# Design review: a minibinder for an actinomycete secreted protein

The target is a secreted protein from Actinomycetes, or possibly one domain of it.

Target sequence: MRGRLVIAAAALTMALTPGAAWAAQDGDDRTTGSHRPETSVSREDPRTDEGVPGYELVTLPNKNVPNFQRRTVYCPEGKKAIGGGAEARGNDAILVGSFPTDDGRGWIGLGRQTTTDNVGISVFVICAYV

Starting binder: GIDYENLTYEDILEIQEEYGVEVSDRDKALIRKHLPDFIKQFEMFLKNNAGYPDFDRQAKRFFQVELRIIRALQ

Predicted complex (target, then binder):
Amino acid sequence: MRGRLVIAAAALTMALTPGAAWAAQDGDDRTTGSHRPETSVSREDPRTDEGVPGYELVTLPNKNVPNFQRRTVYCPEGKKAIGGGAEARGNDAILVGSFPTDDGRGWIGLGRQTTTDNVGISVFVICAYV
Amino acid sequence: GIDYENLTYEDILEIQEEYGVEVSDRDKALIRKHLPDFIKQFEMFLKNNAGYPDFDRQAKRFFQVELRIIRALQ
Repeated sequence: MRGRLVIAAAALTMALTPGAAWAAQDGDDRTTGSHRPETSVSREDPRTDEGVPGYELVTLPNKNVPNFQRRTVYCPEGKKAIGGGAEARGNDAILVGSFPTDDGRGWIGLGRQTTTDNVGISVFVICAYV
Repeated sequence: GIDYENLTYEDILEIQEEYGVEVSDRDKALIRKHLPDFIKQFEMFLKNNAGYPDFDRQAKRFFQVELRIIRALQ
């Protein structure tokens, strides 16, 4: 038995389009900005300024794509994925995969619709400074 | 070897065996019954997933998912 022999030679040229929609985001939200010092923590309770640094939800909205075509959404530069998910939409749609990119910077979703050769896929990733 | 440009029923069975997918005699009959679409979906899978480092894992999952689909059509 040849074991793990699988072709890669289907001459598949990947027409890579990065996930087309990233939100233009301002990752550092200053609650008031016109005249406060750069280092001010204006809160009197230190616990109110804490959270997951850089927390951000980035979404790739639903789009019909060929069955098994990956849809990938990336965190903005400097952030890593701490979670994510995907949805498959359509009649008898199946979410085949939902998993992070190999570098941990994004999330991948793919699926298939049983009645057609395309499927609606949306993906989201939850990002933070890690 | 397998000619991935002209996949046959026997090729599909061989590939599934190589990936360790359990295929009963009833499954074999269902694959034959639905063969044109089964091959079409596998070709779409190859087009969209070949060359990725996770390909072997996704190929096994492809066959497991497609078997569940054709079993459910009964």

Every structure and outcome here was computed, and none was measured.

## Helix 3

Trial 1 made the change F62N in helix 3, where the binder's Phe62 had rested against target Phe68. Predicted binding went down, and the starting design remained the incumbent. Asn62 only grazed target Phe68 and Val96, and the binder shifted. A small polar amide was probably a poor substitute for one aromatic ring lying against another.

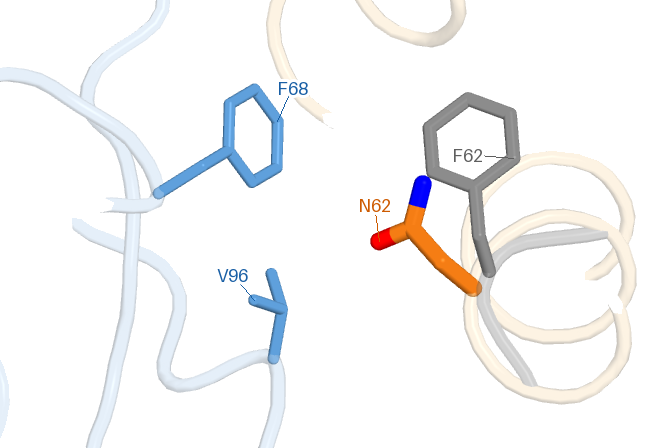
F62N near target Phe68 and Val96, with the old binder overlaid on the new pose (old side chain gray, new one orange, target residues blue). Each close-up shows one of several predicted models, with close polar atoms joined by dashes; a bond that most other predictions lack is treated as absent in the text.

Trial 2 tested I69V, shortening a helix 3 side chain that touched target Ile94, Arg112 and Thr114. The predicted verdict was neutral, and the incumbent stayed. In a shifted pose, Val69 kept only the Thr114 contact, so the extra reach of isoleucine appeared to matter little.

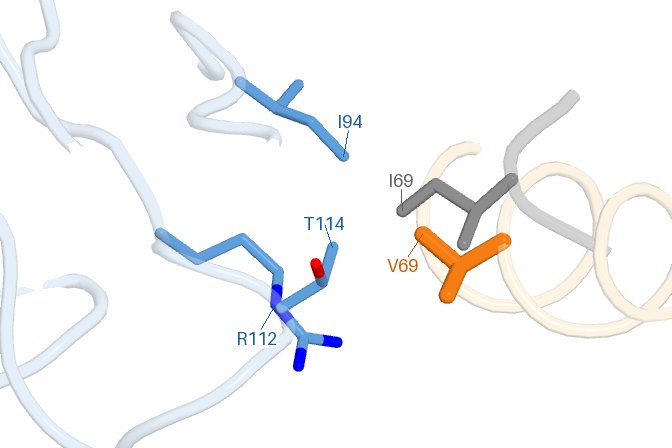
I69V with target Ile94, Arg112 and Thr114.

## Helix 2 and the acidic side chains

Trial 3 combined D37E and Y52E. The binder's Asp37, in helix 2, sat near the like charge of target Asp117, while Tyr52, in the following loop, lay against target Arg70. Predicted binding improved, and this variant became the incumbent. Glu37 was still close to Asp117, but Glu52 added a salt bridge to its packing on Arg70, and binder Pro53 met target Asp102. The new charge pair is a plausible explanation, although neither change was tested alone.

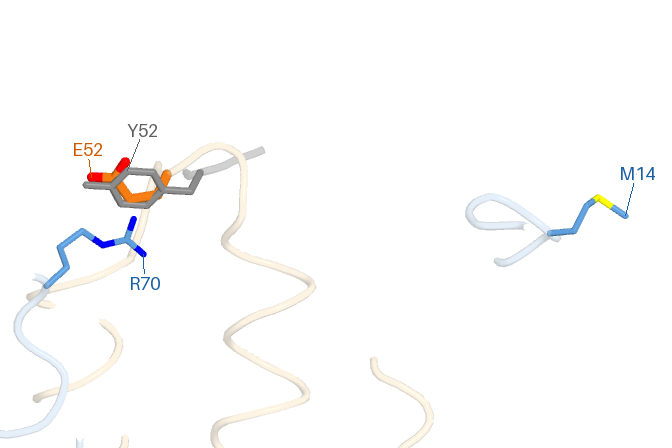
Y52E with target Met14 and Arg70.

Trial 4 introduced Q41G in helix 2. The binder's Gln41 had hydrogen-bonded to target Asn67 and Asp117 and leaned on Arg112. The variant was predicted to bind far more weakly than the incumbent and was dropped. Gly41 made only glancing contact with target Phe68, and the binder moved, separating its Met44 from target Pro66 and its Val65 from target Ile94. Removing the side chain probably cost a polar anchor, and glycine may also have loosened the helix.

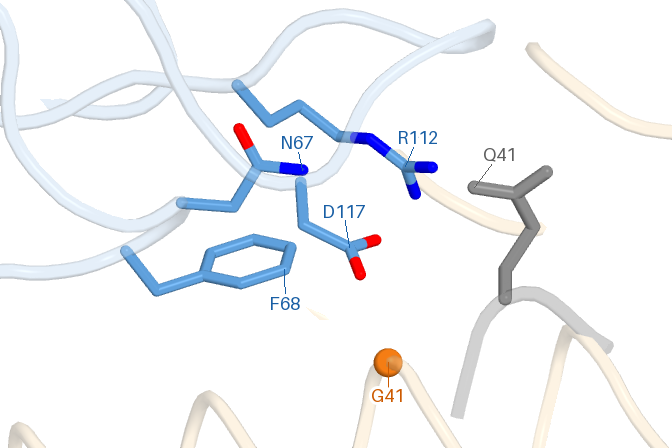
Q41G with target Asn67, Phe68, Arg112 and Asp117.

Trial 5 paired E18D with V65S. The binder's Glu18, in helix 1, had no steady partner in the incumbent, whereas Val65, in helix 3, packed against target Ile94. Predicted binding fell sharply, and the pair was discarded. Asp18 also lacked a partner, Ser65 merely brushed target Val96, and binder Gln41 lost its bond to target Asp117 as the pose moved. A hydroxyl facing a hydrophobic strand is the likelier culprit, but the two changes were not separated.

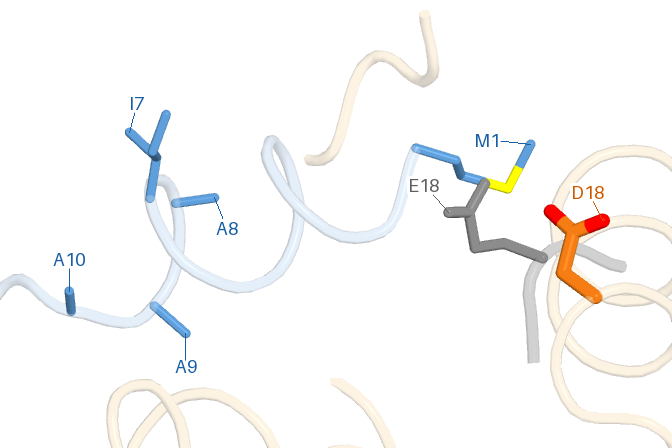
E18D with target Met1, Ile7, Ala8, Ala9 and Ala10.

Trial 6 made D54E and E66L. The binder's loop residue Asp54 formed a salt bridge with target Arg70 and touched Phe99, and Glu66 in helix 3 paired with target Arg112. The prediction was a large loss, leaving the incumbent in place. The variant could not be placed reliably on the target, so its contacts are unknown. Leucine cannot form a salt bridge and a longer acid might disturb one, so either change could have contributed.

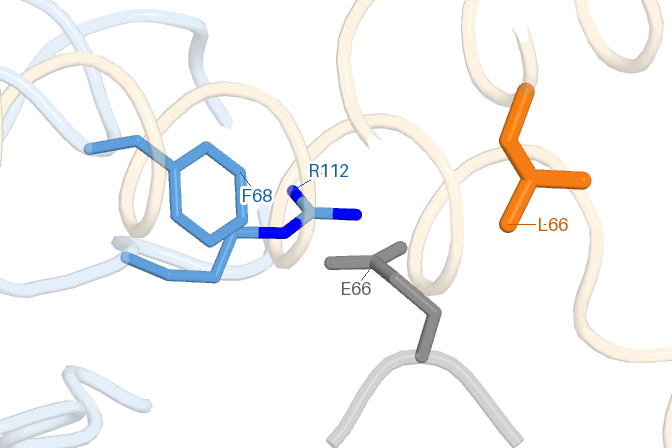
E66L near target Phe68 and Arg112, with the variant overlaid on the earlier design's pose.

## Position 41 and the surface around target Arg112

Trial 7 tested Q41R with I69T. The binder's Gln41 linked target Asn67 and Asp117, and both it and Ile69 touched target Arg112, with Ile69 also reaching Ile94 and Thr114. Predicted binding was greatly reduced, and neither change was kept. In the shifted pose, Thr69 hydrogen-bonded to Arg112, while Arg41 lay against target Phe68 and Arg112. Adjacent positive charges and the loss of glutamine's bonds probably both hurt, though the threonine's share is unknown.

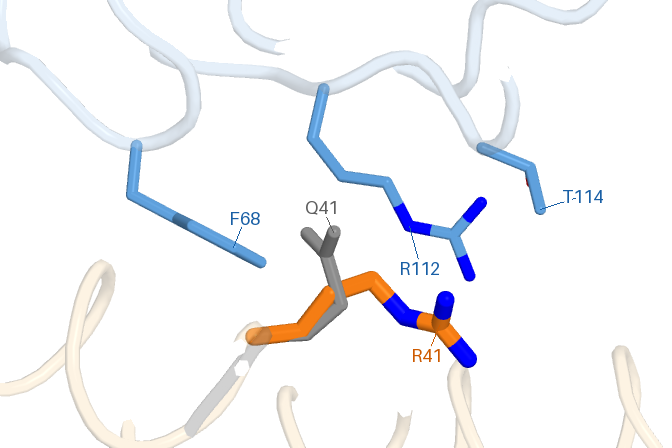
Q41R with target Phe68, Arg112 and Thr114, the old binder overlaid on the new pose.

Trial 8 made Q41S alone, replacing the binder's link to target Asn67 and Asp117 with a shorter polar group. The variant was predicted to be a weaker binder than the incumbent and was set aside. Ser41 touched target Phe68 and hydrogen-bonded to Arg112, but neither original bond survived. Polarity alone seemed insufficient without glutamine's length and amide.

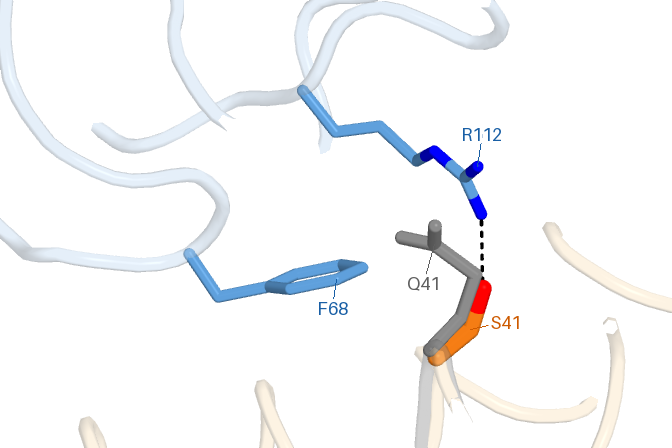
Q41S with target Phe68 and Arg112, the old binder overlaid on the new pose.

Trial 9 combined E37A and Q41L in helix 2. Both old residues faced target Asp117, Glu37 as a like charge and Gln41 as a hydrogen-bond partner. Predicted binding declined, so the incumbent held. Ala37 had no lasting contact, and Leu41 settled against target Phe68 and Arg112 in an altered pose. Any relief from charge repulsion apparently failed to offset the missing hydrogen bonds.

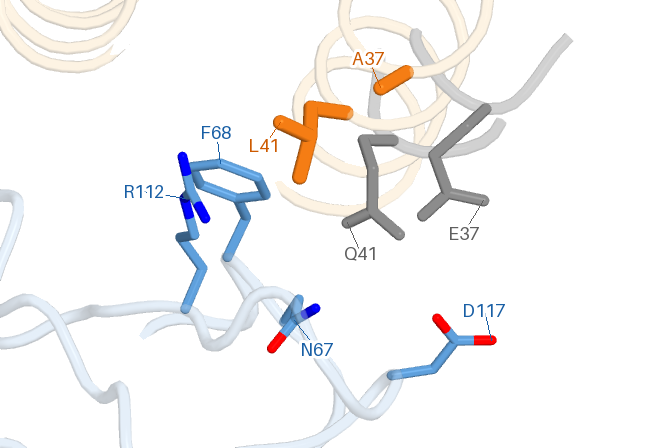
Q41L and E37A with target Asn67, Phe68, Arg112 and Asp117.

Trial 10 paired Q41L with I69V, changing the binder's partner for target Asn67 and Asp117 and trimming its contact with Ile94, Arg112 and Thr114. This was a predicted loss and was not carried forward. The pose moved, with Leu41 again on target Phe68 and Arg112, and Val69 only skimming Ile94 and Arg112. Since I69V had been neutral in the starting design, the leucine was the more likely cause.

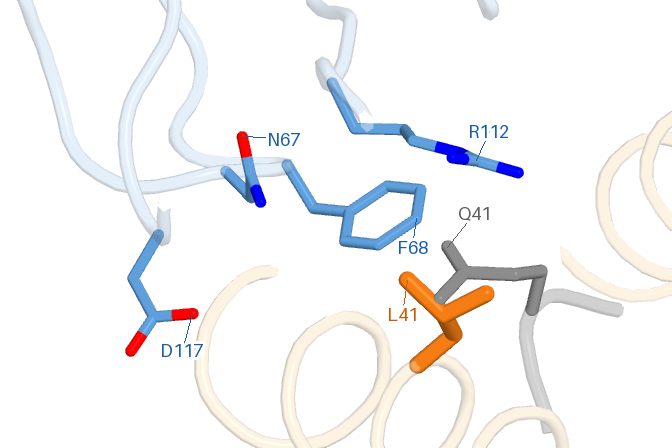
Q41L with target Asn67, Phe68, Arg112 and Asp117.

## The target's N-terminus and its Pro66 to Arg70 segment

Trial 11 tested Y4E near the binder's N-terminus, where Tyr4 rested on target Leu5 in the incumbent. Predicted binding was essentially unchanged, and the tyrosine stayed. Glu4 hardly reached Leu5, but binder Ile15 picked up that contact, which may have compensated.

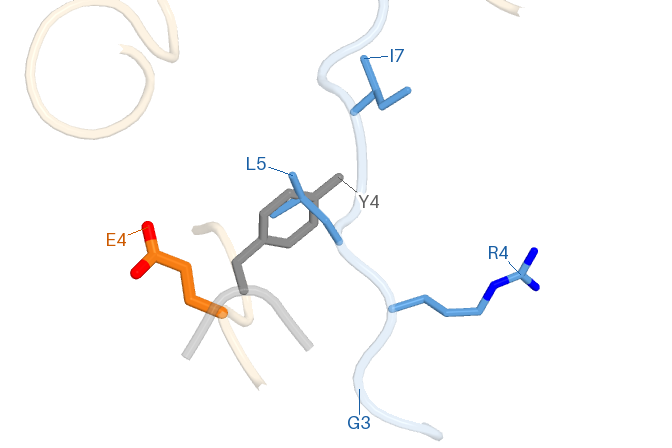
Y4E with target Gly3, Arg4, Leu5 and Ile7.

Trial 12 made L46Y and N49Q in helix 2. The binder's Leu46 touched target Leu5, and Asn49 hydrogen-bonded to target Arg70 and the backbone of Phe68. The variant was predicted to bind much more weakly than the incumbent and was dropped. Gln49 kept both bonds and added packing on Arg70, while Tyr46 only grazed target Ile7. The binder shifted, however, and its Gln41 lost both hydrogen bonds. Added bulk at either site may have pushed the helix out of position.

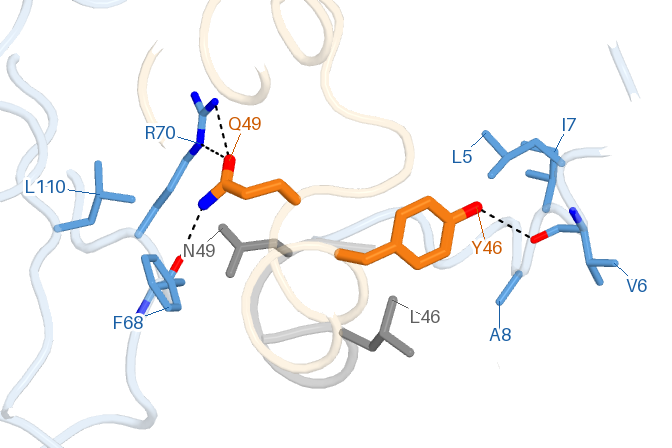
N49Q and L46Y with target Leu5, Ile7, Phe68 and Arg70 among the residues drawn.

Trial 13 introduced N48Y in helix 2, where the binder's Asn48 lay against target Phe68 and Gln69. Predicted binding went up, giving a new incumbent. Tyr48 retained both contacts and extended to target Pro66. Aromatic rings pack well against proline, and broader coverage of this segment probably explained the gain.

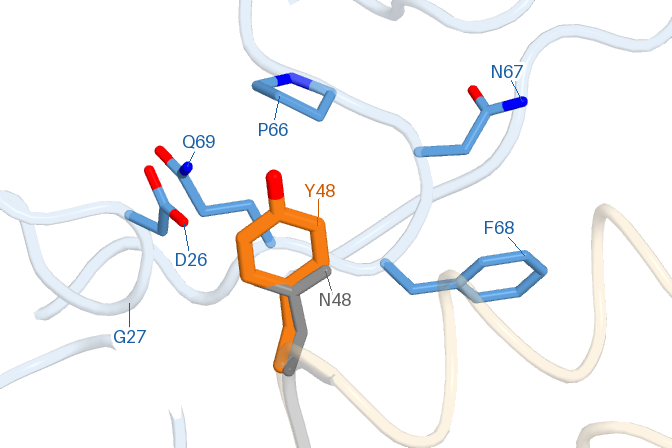
N48Y with target Pro66, Asn67, Phe68 and Gln69 among the residues drawn, the old binder overlaid on the new pose.

Trial 14 combined Q41H and Y48F. The binder's Gln41 still bonded to target Asn67 and Asp117, and Tyr48 covered target Pro66, Phe68 and Gln69. The predicted verdict was a large loss, and the incumbent stood. Phe48 kept the same partners, whereas His41, in a shifted pose, touched target Phe68 and bonded to Arg112 instead. This echoed the other replacements of Gln41, although a role for the tyrosine hydroxyl could not be excluded.

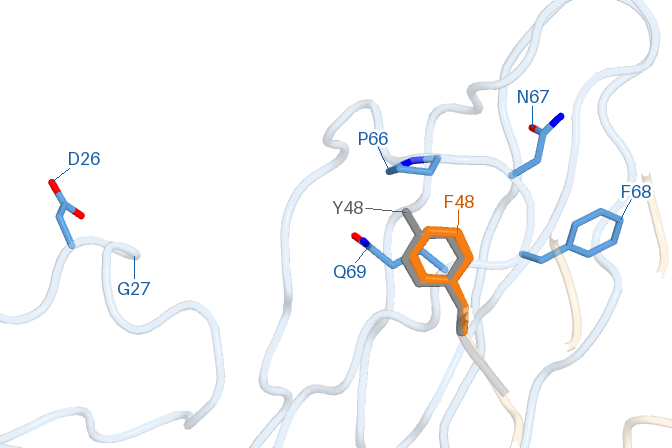
Y48F with target Pro66, Asn67, Phe68 and Gln69 among the residues drawn.

## The loop and helix 3 against the target's strands

Trial 15 tested P53G with Q58M. The binder's loop residue Pro53 touched target Asp102, and Gln58, in helix 3, lay on target Phe99. Predicted binding improved, and both changes entered the incumbent. Gly53 had no steady contact, but Met58 reached target Leu110 as well as Phe99. The pose adjusted, and binder Arg61 gained a hydrogen bond to the backbone of target Leu95. Methionine plausibly suited this hydrophobic patch better than an amide, though a more flexible loop may also have helped.

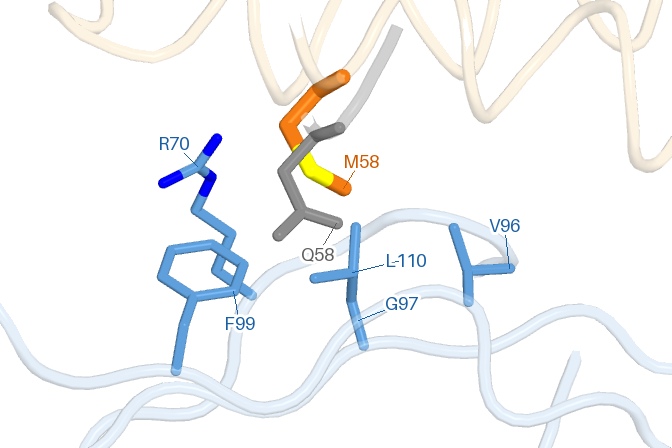
Q58M with target Arg70, Val96, Gly97, Phe99 and Leu110.

Trial 16 made E66I alone, at the helix 3 position that formed a salt bridge with target Arg112. The variant was predicted to bind far more weakly than the incumbent and was discarded. Ile66 found no stable partner, and binder Gln41 lost its contacts with target Asn67 and Arg112. The acid may therefore have supported the neighboring polar contacts too, a reading consistent with the earlier variant containing E66L.

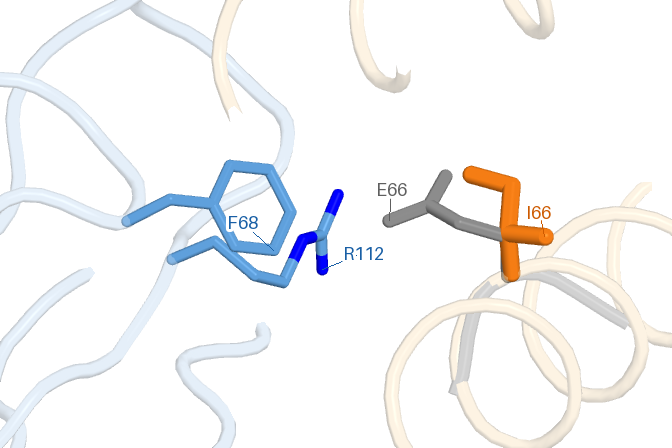
E66I with target Phe68 and Arg112.

Trial 17 tested M58L, where the binder's Met58 covered target Phe99 and Leu110. Predicted binding did not move appreciably, so methionine was retained. Leu58 reached the same two residues, while target Arg70 traded its salt bridge with binder Asp54 for a bond to the backbone of binder Gly53. The patch appeared to accept either hydrophobic shape.

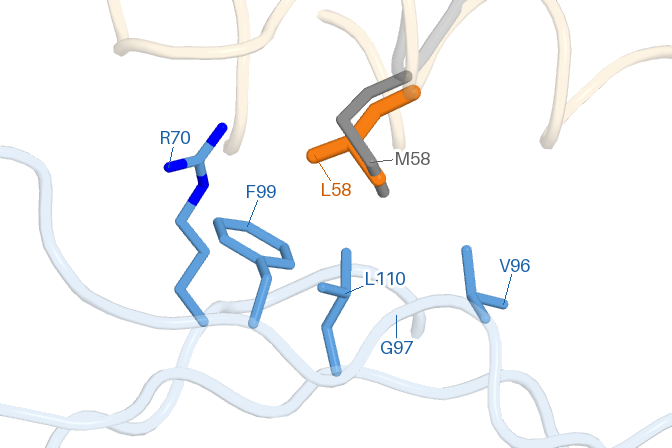
M58L with target Arg70, Val96, Gly97, Phe99 and Leu110.

Trial 18 paired E14W in helix 1 with G53S in the loop. Neither old binder residue had a steady target contact in the incumbent. The prediction was a large loss, and neither change was kept. No reliable pose emerged, and the contacts do not explain the result.

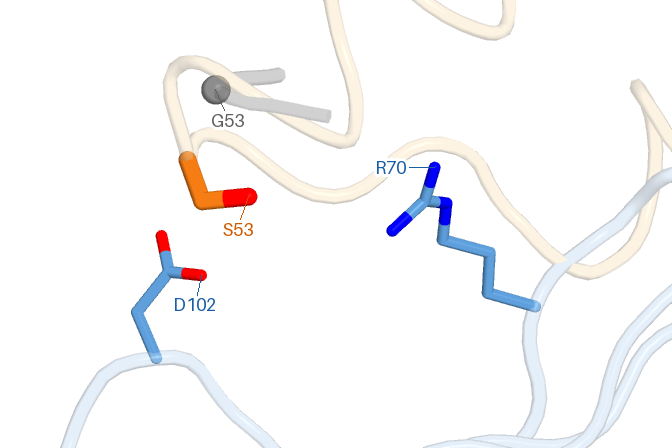
G53S near target Arg70 and Asp102, with the variant overlaid on the earlier design's pose.

## The resulting interface

The best design came from trial 15 and carried D37E, N48Y, Y52E, P53G and Q58M. It had a confidently modelled interface and was predicted to bind far better than the starting design.

Final binder: GIDYENLTYEDILEIQEEYGVEVSDRDKALIRKHLPEFIKQFEMFLKYNAGEGDFDRMAKRFFQVELRIIRALQ

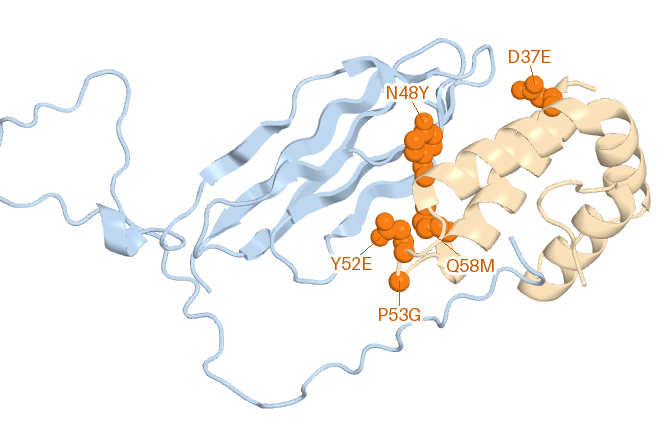
The final complex, with the target pale blue, the binder pale orange and the side chains that differ from the start as orange spheres.

## What this target wants

The predictions favor a polar anchor with hydrophobic packing alongside it. Binder position 41 should be glutamine, reaching target Asn67 and Asp117, since every variant that replaced it fared worse. Position 66 should keep its glutamate opposite target Arg112. Near target Arg70, the favored design has Asn49 for hydrogen bonds and acids at 52 and 54, although only Asp54 formed a salt bridge in the final model.

For packing, the predictions favor aromatic rings at binder positions 48 and 62, with tyrosine across target Pro66, Phe68 and Gln69 and phenylalanine against Phe68. Position 58 suits methionine or leucine over target Phe99 and Leu110. Valine at 65, facing target Ile94, is worth keeping, though it was changed only as part of a pair. Positions 4 and 69 tolerated glutamate and valine, respectively.

The predictions argue against hydrophobic residues at binder position 66, small polar ones at 62 and probably 65, and enlarging 46 and 49 together. They also counsel against sacrificing Gln41's two hydrogen bonds for new contacts with target Phe68 or Arg112.